Scientist: The surface this antibody Fv covers is a patch of helices and loops, part charged and part hydrophobic, on an HTH domain antitoxin from the Terrabacteria group.

The target sequence is: MEYKTKITIPEDIVLSLRTSDEDIVKDMKQTLAVKYYKERKLSLGQCAELAEMPKEDFIKLLSSNEISIFNFEDDEELLEDIRNA

The starting design is: VH: EVQLQESGPSLVKPSQTLSLTCSVTGDSITRAHWSWIRKFPGNKLEYMGYIKYDGSTEYHPSLKSRISITRDTSKNQHYLQLSSVTTEDTATYYCANHQGAYWGEGTLVTVSA VL: DIVLTQSPATLSVTPGDSVSLSCRASQSVKILVHWYQQKSHESPRLLIKYSFIQMSGIPSRFSGSGSGTDFTLSINSVETEDFGMYFCQQLGDDISTFGGGTKLEIK

A model of the two together, with the target as the first chain:
Amino acid sequence: MEYKTKITIPEDIVLSLRTSDEDIVKDMKQTLAVKYYKERKLSLGQCAELAEMPKEDFIKLLSSNEISIFNFEDDEELLEDIRNA
Amino acid sequence: EVQLQESGPSLVKPSQTLSLTCSVTGDSITRAHWSWIRKFPGNKLEYMGYIKYDGSTEYHPSLKSRISITRDTSKNQHYLQLSSVTTEDTATYYCANHQGAYWGEGTLVTVSA
Amino acid sequence: DIVLTQSPATLSVTPGDSVSLSCRASQSVKILVHWYQQKSHESPRLLIKYSFIQMSGIPSRFSGSGSGTDFTLSINSVETEDFGMYFCQQLGDDISTFGGGTKLEIK
Repeated sequence: MEYKTKITIPEDIVLSLRTSDEDIVKDMKQTLAVKYYKERKLSLGQCAELAEMPKEDFIKLLSSNEISIFNFEDDEELLEDIRNA
Repeated sequence: EVQLQESGPSLVKPSQTLSLTCSVTGDSITRAHWSWIRKFPGNKLEYMGYIKYDGSTEYHPSLKSRISITRDTSKNQHYLQLSSVTTEDTATYYCANHQGAYWGEGTLVTVSA
Repeated sequence: DIVLTQSPATLSVTPGDSVSLSCRASQSVKILVHWYQQKSHESPRLLIKYSFIQMSGIPSRFSGSGSGTDFTLSINSVETEDFGMYFCQQLGDDISTFGGGTKLEIK
């Protein structure tokens, strides 16, 4: 089951981004996935699913957002998930 | 468990196209990225390129004009084609997942007249 | 592409010695480096993911460290089964690359 919704963004803001509508939605999903990962609301696998990418790509996305998996070295569940990614 | 196996001819003549198949079992190739790597005489590894989960590809710049990596998701296979081979392309060819946890056994391909 | 420079090219040791293998990247790859062992006539074996994460089934004498451009694989008390080639790999760029390798051999 999928949730679908609409968002309204002022046109001048969308034009300032200079990108496609599809890329805006992709960026929103990736940004939310990083946020919920940082907040520990979602697992690595759930965040990768939200971001619509394999776990290995999401790990790389975290690095690009200055979130090192090294900061989570005590999280044995996460480390095992990364080993299996 | 994920398993990979390379197959194809072990001998290819100069100027021909080298063609190899990687058969993957234990996971769908649409869920990860998949690599081709080769080992030259002298124990040097070269990362040749990979095919992503969505079918897009990235290639080593030195091979870009000669390499093609493709897939058939219904057979769970991906393929390497390297055109215009020379004796310098003699190597052991491996397929692996992009994360490097699973490798095929490798297949020696000799380029010789 | 990102160049990985491994040093030394050859490391001759006696079993029981502890050693460090160096991998240096031409630009930052953060922690996106993997380490492999390859023995004669075998496929590469993944030892360490992401600079420091030891894979399951790898002996505890193997450990990895580093971030940015300088990475180290440490082997505490080398055993006879450890001799062979060691490679680092970067996954920080759109295309991956390997280092030139370090041969670990018996003295």

Colleague: Numbering runs sequentially along each chain. All the structures and binding effects here come from computation, not measurement.

Scientist: Heavy-chain Tyr53 rests against target Pro54. Would Tyr53Leu tighten or loosen the grip?

Colleague: Loosen it, by prediction. The binder sits differently, with leucine only grazing target Glu73. The ring against the proline may help hold the starting orientation.

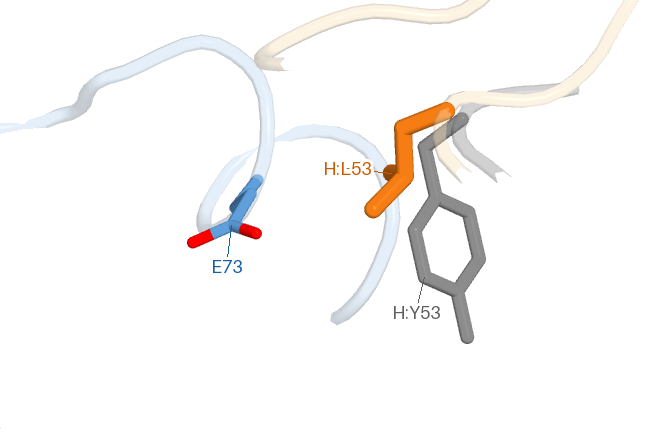
Heavy-chain Tyr53Leu near target Glu73, with the old binder overlaid on the new pose and the old side chain gray, the new one orange and target residues blue. Throughout, dashed lines are the polar contacts of just the one model drawn; the text follows the consensus of the predictions, so the two can differ.

Scientist: Heavy-chain Asn97 has no lasting target contact. In what direction, if any, would Asn97Leu move binding?

Colleague: Downward, in the model. Leucine finds no partner either, but the binder shifts and loses contacts with target Glu56, Ile59 and Arg83. Asparagine may support the shape of its loop.

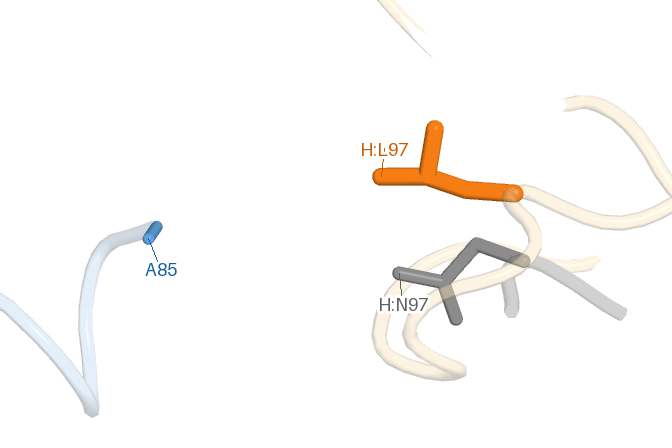
Heavy-chain Asn97Leu with target Ala85.

Scientist: Heavy-chain His98 lies against target Glu56 and hydrogen-bonds to it. Does His98Lys outperform the working design?

Colleague: No, it is predicted to underperform. The binder adopts another pose, where lysine forms a salt bridge with target Glu76 but approaches the like-charged Arg83. Histidine's fit to Glu56 seems to matter more than positive charge.

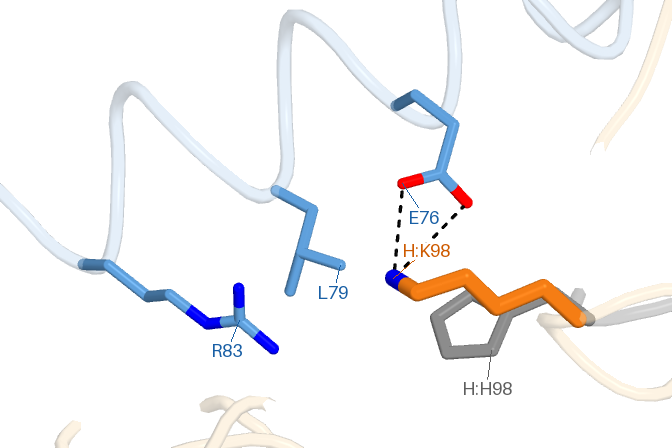
Heavy-chain His98Lys with target Glu76, Leu79 and Arg83, the old binder overlaid on the new pose.

Scientist: Light-chain Leu91 hydrogen-bonds through its backbone to target Lys60. Leu91Gly: keep or toss?

Colleague: Toss; predicted binding is far worse, and no reliable pose emerges. Glycine has the same backbone atoms, but its flexibility may unsettle the loop that presents them.

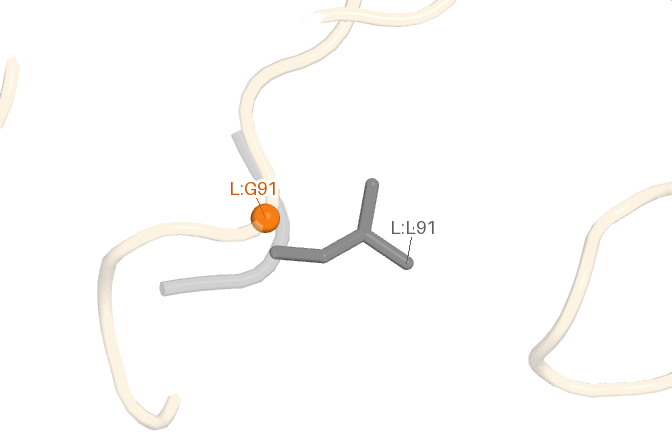
Light-chain Leu91Gly, with no target residue close enough to draw.

Scientist: Light-chain Lys49, in the framework, hydrogen-bonds to the backbone of target Ile82 and Arg83 and lies along Arg83. Would Lys49Gln tighten or loosen the hold?

Colleague: The prediction is looser. Glutamine only brushes those residues, and light-chain Met55 loses Arg83 too. Lysine's reach and charge probably suit the carbonyls exposed at the end of this helix.

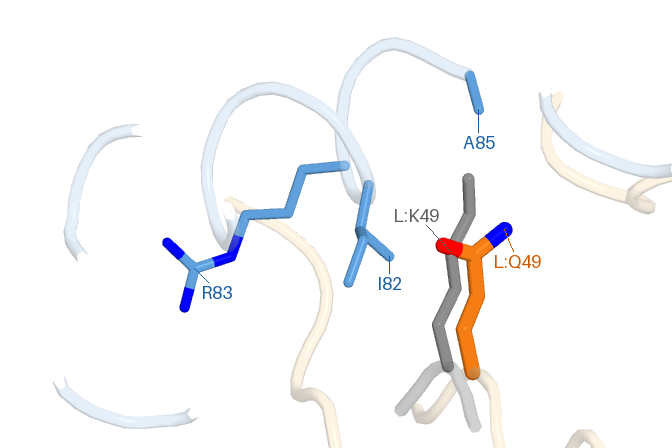
Light-chain Lys49Gln with target Ile82, Arg83 and Ala85.

Scientist: Heavy-chain Gln99 touches and hydrogen-bonds to target Glu56, while heavy-chain Tyr53 meets target Pro54. Which way would Tyr53Ala + Gln99Ser move binding?

Colleague: Sharply downward, the model says, with no dependable placement. Both shorter side chains may fall short of their partners, but the blame cannot be divided.

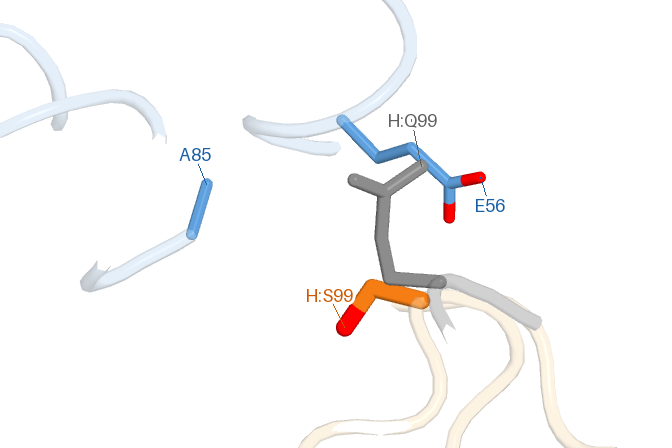
Heavy-chain Gln99Ser with target Glu56 and Ala85.

Scientist: Light-chain Ile31 sits against target Ile69. Does Ile31Gly beat the working design?

Colleague: No, its computed binding is weaker. Glycine just skims target Phe70, and light-chain Leu91 and Asp93 lose their backbone hydrogen bonds to target Lys60. Isoleucine's hydrophobic bulk likely helps seat the light chain.

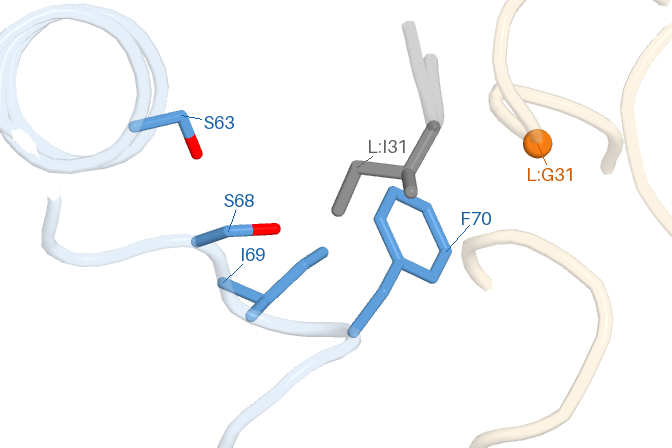
Light-chain Ile31Gly with target Ser63, Ser68, Ile69 and Phe70.

Scientist: Light-chain Phe52 touches target Ile69 and Phe70. Keep or toss Phe52Tyr?

Colleague: Keep; predicted binding improves, and this becomes the working design. Tyrosine retains only Phe70, and light-chain Ile53 loses target Arg83, so the contacts do not explain the gain. A hydroxyl may suit the edge of this hydrophobic patch.

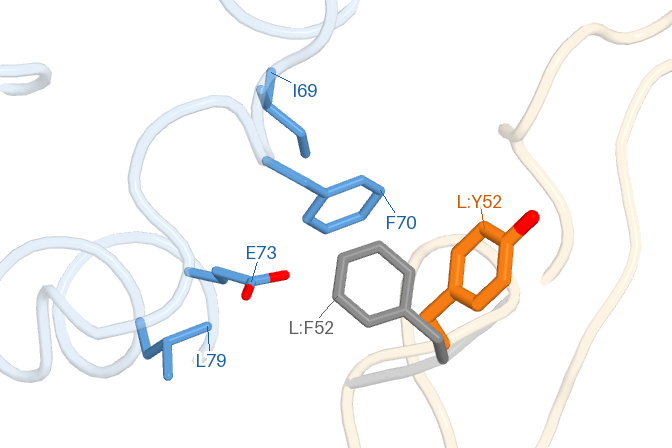
Light-chain Phe52Tyr with target Ile69, Phe70, Glu73 and Leu79.

Scientist: Light-chain Tyr50 now touches target Ile59, Ile69 and Ile82, and light-chain Asp93 bonds through its backbone to target Lys60. Would Tyr50Phe + Asp93Met tighten or loosen the grip?

Colleague: Loosen it greatly, by prediction. Phenylalanine keeps only Ile82, methionine has no stable partner, and light-chain Leu91 also lets go of Lys60. Losing the hydroxyl, or the negative charge near that lysine, could be responsible.

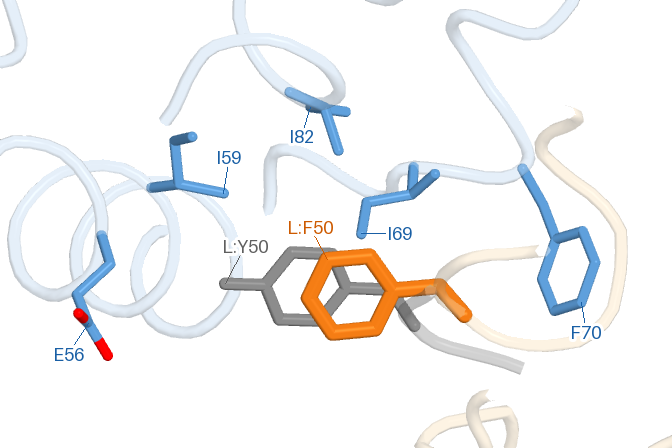
Light-chain Tyr50Phe with target Glu56, Ile59, Ile69, Phe70 and Ile82.

Scientist: Light-chain Met55 lies against target Arg83. In what direction would Met55Trp move binding?

Colleague: Far downward, as computed. The binder shifts, tryptophan hardly reaches Arg83, and light-chain Lys49 no longer lies along it. A rigid double ring probably cannot fit where flexible methionine does.

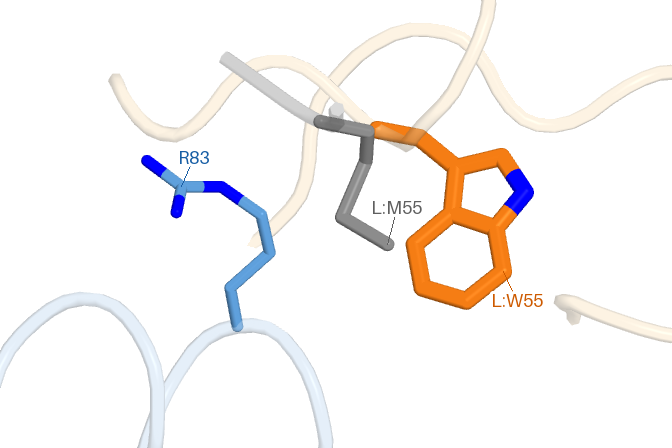
Light-chain Met55Trp with target Arg83.

Scientist: In the working design, light-chain Lys49 lies along target Arg83 and bonds to the backbone of Ile82, Arg83 and Ala85. Does Lys49Asp do better?

Colleague: No, it is predicted to do much worse, with no trustworthy pose. Aspartate is short and cannot donate those hydrogen bonds, and the carbonyl oxygens likely repel it.

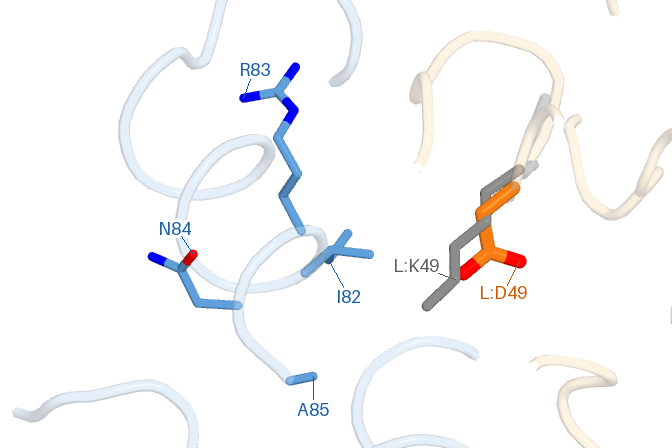
Light-chain Lys49Asp with target Ile82, Arg83, Asn84 and Ala85.

Scientist: Light-chain Leu32 touches target Ser63. Leu32Phe: keep or toss?

Colleague: Keep; modelled binding improves, so it joins the working design. The ring spans target Ile59, Lys60 and Ser63, apparently filling space that leucine leaves open. Light-chain Lys30 gains a hydrogen bond to Ser63 and light-chain Ile31 reaches target Phe70, though light-chain Asp93 loses its bond to Lys60.

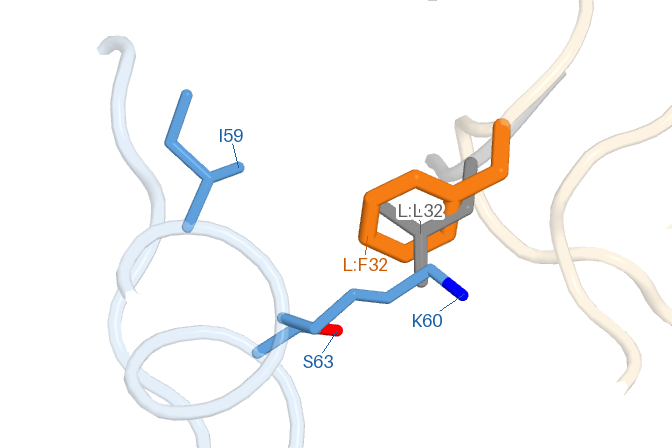
Light-chain Leu32Phe with target Ile59, Lys60 and Ser63.

Scientist: Heavy-chain Tyr53 still rests on target Pro54. On this background, would Tyr53Leu tighten or loosen the grip?

Colleague: Neither, the prediction suggests, so tyrosine stays. This time leucine holds on to Pro54. Perhaps the revised light chain steadies the pose enough that the ring matters less.

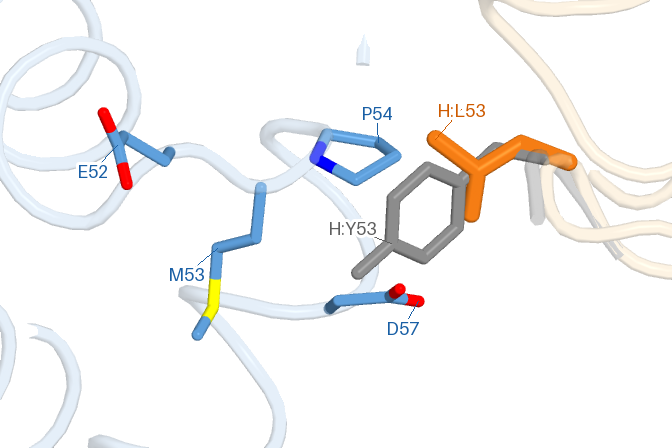
Heavy-chain Tyr53Leu with target Glu52, Met53, Pro54 and Asp57.

Scientist: Light-chain Tyr50 nestles among target Ile59, Ile69 and Ile82. Which way would Tyr50His move binding?

Colleague: Downward, in the model. Histidine makes only glancing contact with those residues and Phe70, and light-chain Lys49 stops lying along target Arg83. The smaller, more polar ring probably fills this hydrophobic site poorly.

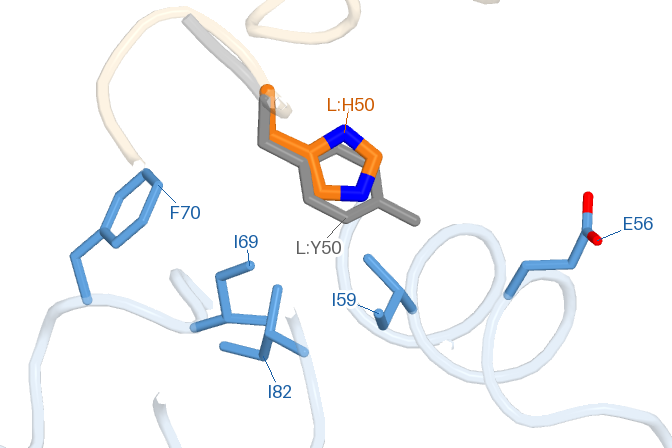
Light-chain Tyr50His with target Glu56, Ile59, Ile69, Phe70 and Ile82.

Scientist: Heavy-chain His33 touches target Glu56 and Asp57, hydrogen-bonding to Asp57. Light-chain Ile53 meets target Phe70 and Ile82. Does His33Asn + Ile53Leu outperform the working design?

Colleague: Yes, by prediction, and both replacements carry forward. Asparagine hydrogen-bonds to both acids, while leucine adds target Leu79 and Arg83. Heavy-chain Lys52 gains a salt bridge with Asp57, and heavy-chain Tyr53 spreads onto target Met53 and Asp57. The compact amide and the differently branched leucine may each fit more closely, but neither can be credited alone.

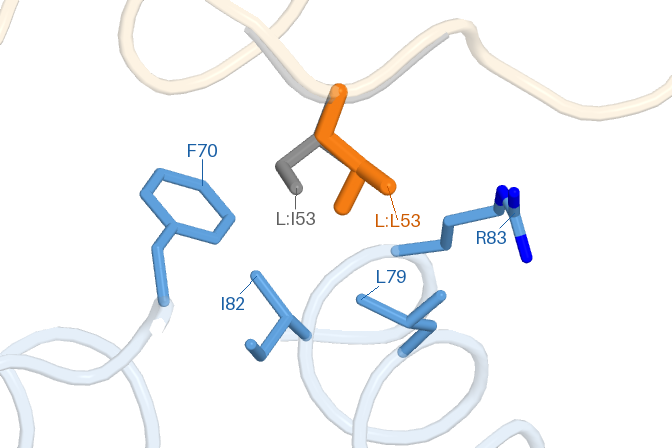
Light-chain Ile53Leu with target Phe70, Leu79, Ile82 and Arg83.

Scientist: Light-chain Lys49 still lies along target Arg83 and bonds to the backbone there and at Ile82. Keep or toss Lys49Gly?

Colleague: Toss; computed binding falls steeply. Glycine scarcely reaches Ile82, and light-chain Tyr50 and Leu53 each lose a hydrophobic contact. The heavy chain picks up contacts with target Asp81, Ile82 and Arg83, but these apparently cannot replace the lysine's anchoring.

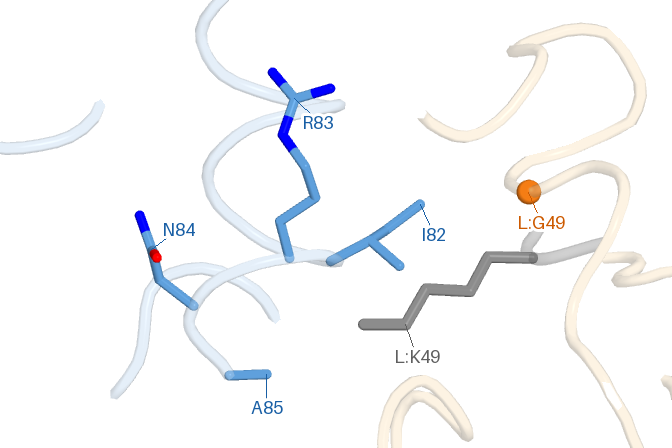
Light-chain Lys49Gly with target Ile82, Arg83, Asn84 and Ala85.

Scientist: Heavy-chain Tyr53 covers target Met53, Pro54 and Asp57, and light-chain Tyr50 touches target Ile59, Ile69, Phe70 and Ile82. Would Tyr53Trp + Tyr50Glu tighten or loosen the hold?

Colleague: The expected hold is looser. Tryptophan keeps the same partners, but glutamate retains only Phe70, and the salt bridge from heavy-chain Lys52 disappears. A charge among the isoleucines is the likelier culprit, though the pair leaves that unproven.

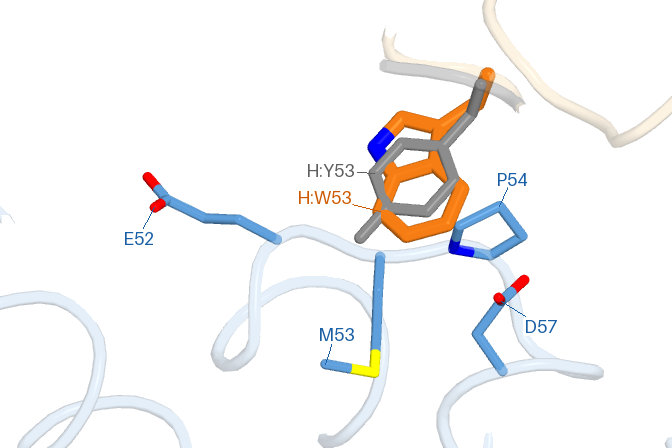
Heavy-chain Tyr53Trp with target Glu52, Met53, Pro54 and Asp57.

Scientist: Heavy-chain Arg31 only brushes target Pro54. In what direction, if any, would Arg31Tyr move binding?

Colleague: Predicted binding stays about level, so arginine remains. Tyrosine is just as distant from Pro54, suggesting a peripheral position. Heavy-chain Lys52 loses its salt bridge with target Asp57, at no evident cost.

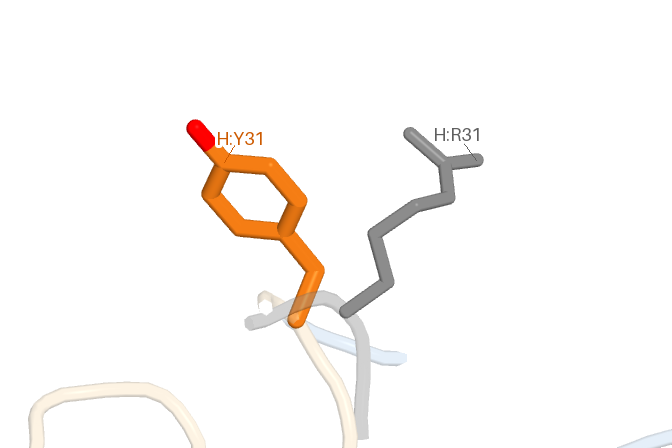
Heavy-chain Arg31Tyr, with no target residue close enough to draw.

Scientist: Which design comes out best overall?

Colleague: The one carrying heavy-chain His33Asn and light-chain Leu32Phe + Phe52Tyr + Ile53Leu. It is predicted to bind far better than the start, with a confidently modelled interface.

Its sequence is: VH: EVQLQESGPSLVKPSQTLSLTCSVTGDSITRANWSWIRKFPGNKLEYMGYIKYDGSTEYHPSLKSRISITRDTSKNQHYLQLSSVTTEDTATYYCANHQGAYWGEGTLVTVSA VL: DIVLTQSPATLSVTPGDSVSLSCRASQSVKIFVHWYQQKSHESPRLLIKYSYLQMSGIPSRFSGSGSGTDFTLSINSVETEDFGMYFCQQLGDDISTFGGGTKLEIK

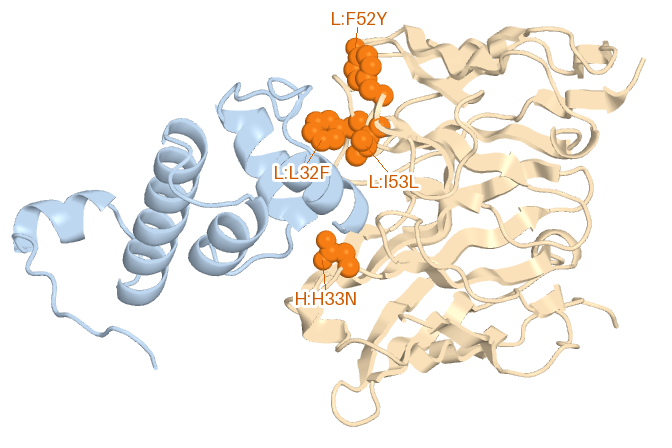
The whole final complex, with the target pale blue, the binder pale orange and side chains that differ from the start as orange spheres.

Scientist: So what does this target want from a binder?

Colleague: The predictions favor generous hydrophobic cover for target Ile59, Ile69, Phe70, Leu79 and Ile82, supplied by light-chain Ile31, Tyr50, Tyr52 and Leu53. Beside that, light-chain Phe32 lays a ring across target Ile59, Lys60 and Ser63. At the helix end, they favor a long, positive hydrogen-bond donor, light-chain Lys49, for the backbone of target Ile82 and Arg83, with flexible light-chain Met55 alongside.

For target Glu56 and Asp57, they favor polar partners: heavy-chain Asn33 and His98 provide hydrogen bonds, with Gln99 against Glu56. Heavy-chain Tyr53 covers target Pro54, though leucine can serve on an improved background.

Scientist: And what should a binder avoid?

Colleague: The predictions disfavor shortening light-chain Lys49, putting a smaller polar residue at light-chain 50, crowding light-chain 55 with tryptophan, or placing glycine at light-chain 31 or 91. They also argue against lysine at heavy-chain 98 and leucine at heavy-chain 97, where even a residue with no lasting target contact appears to help hold the pose.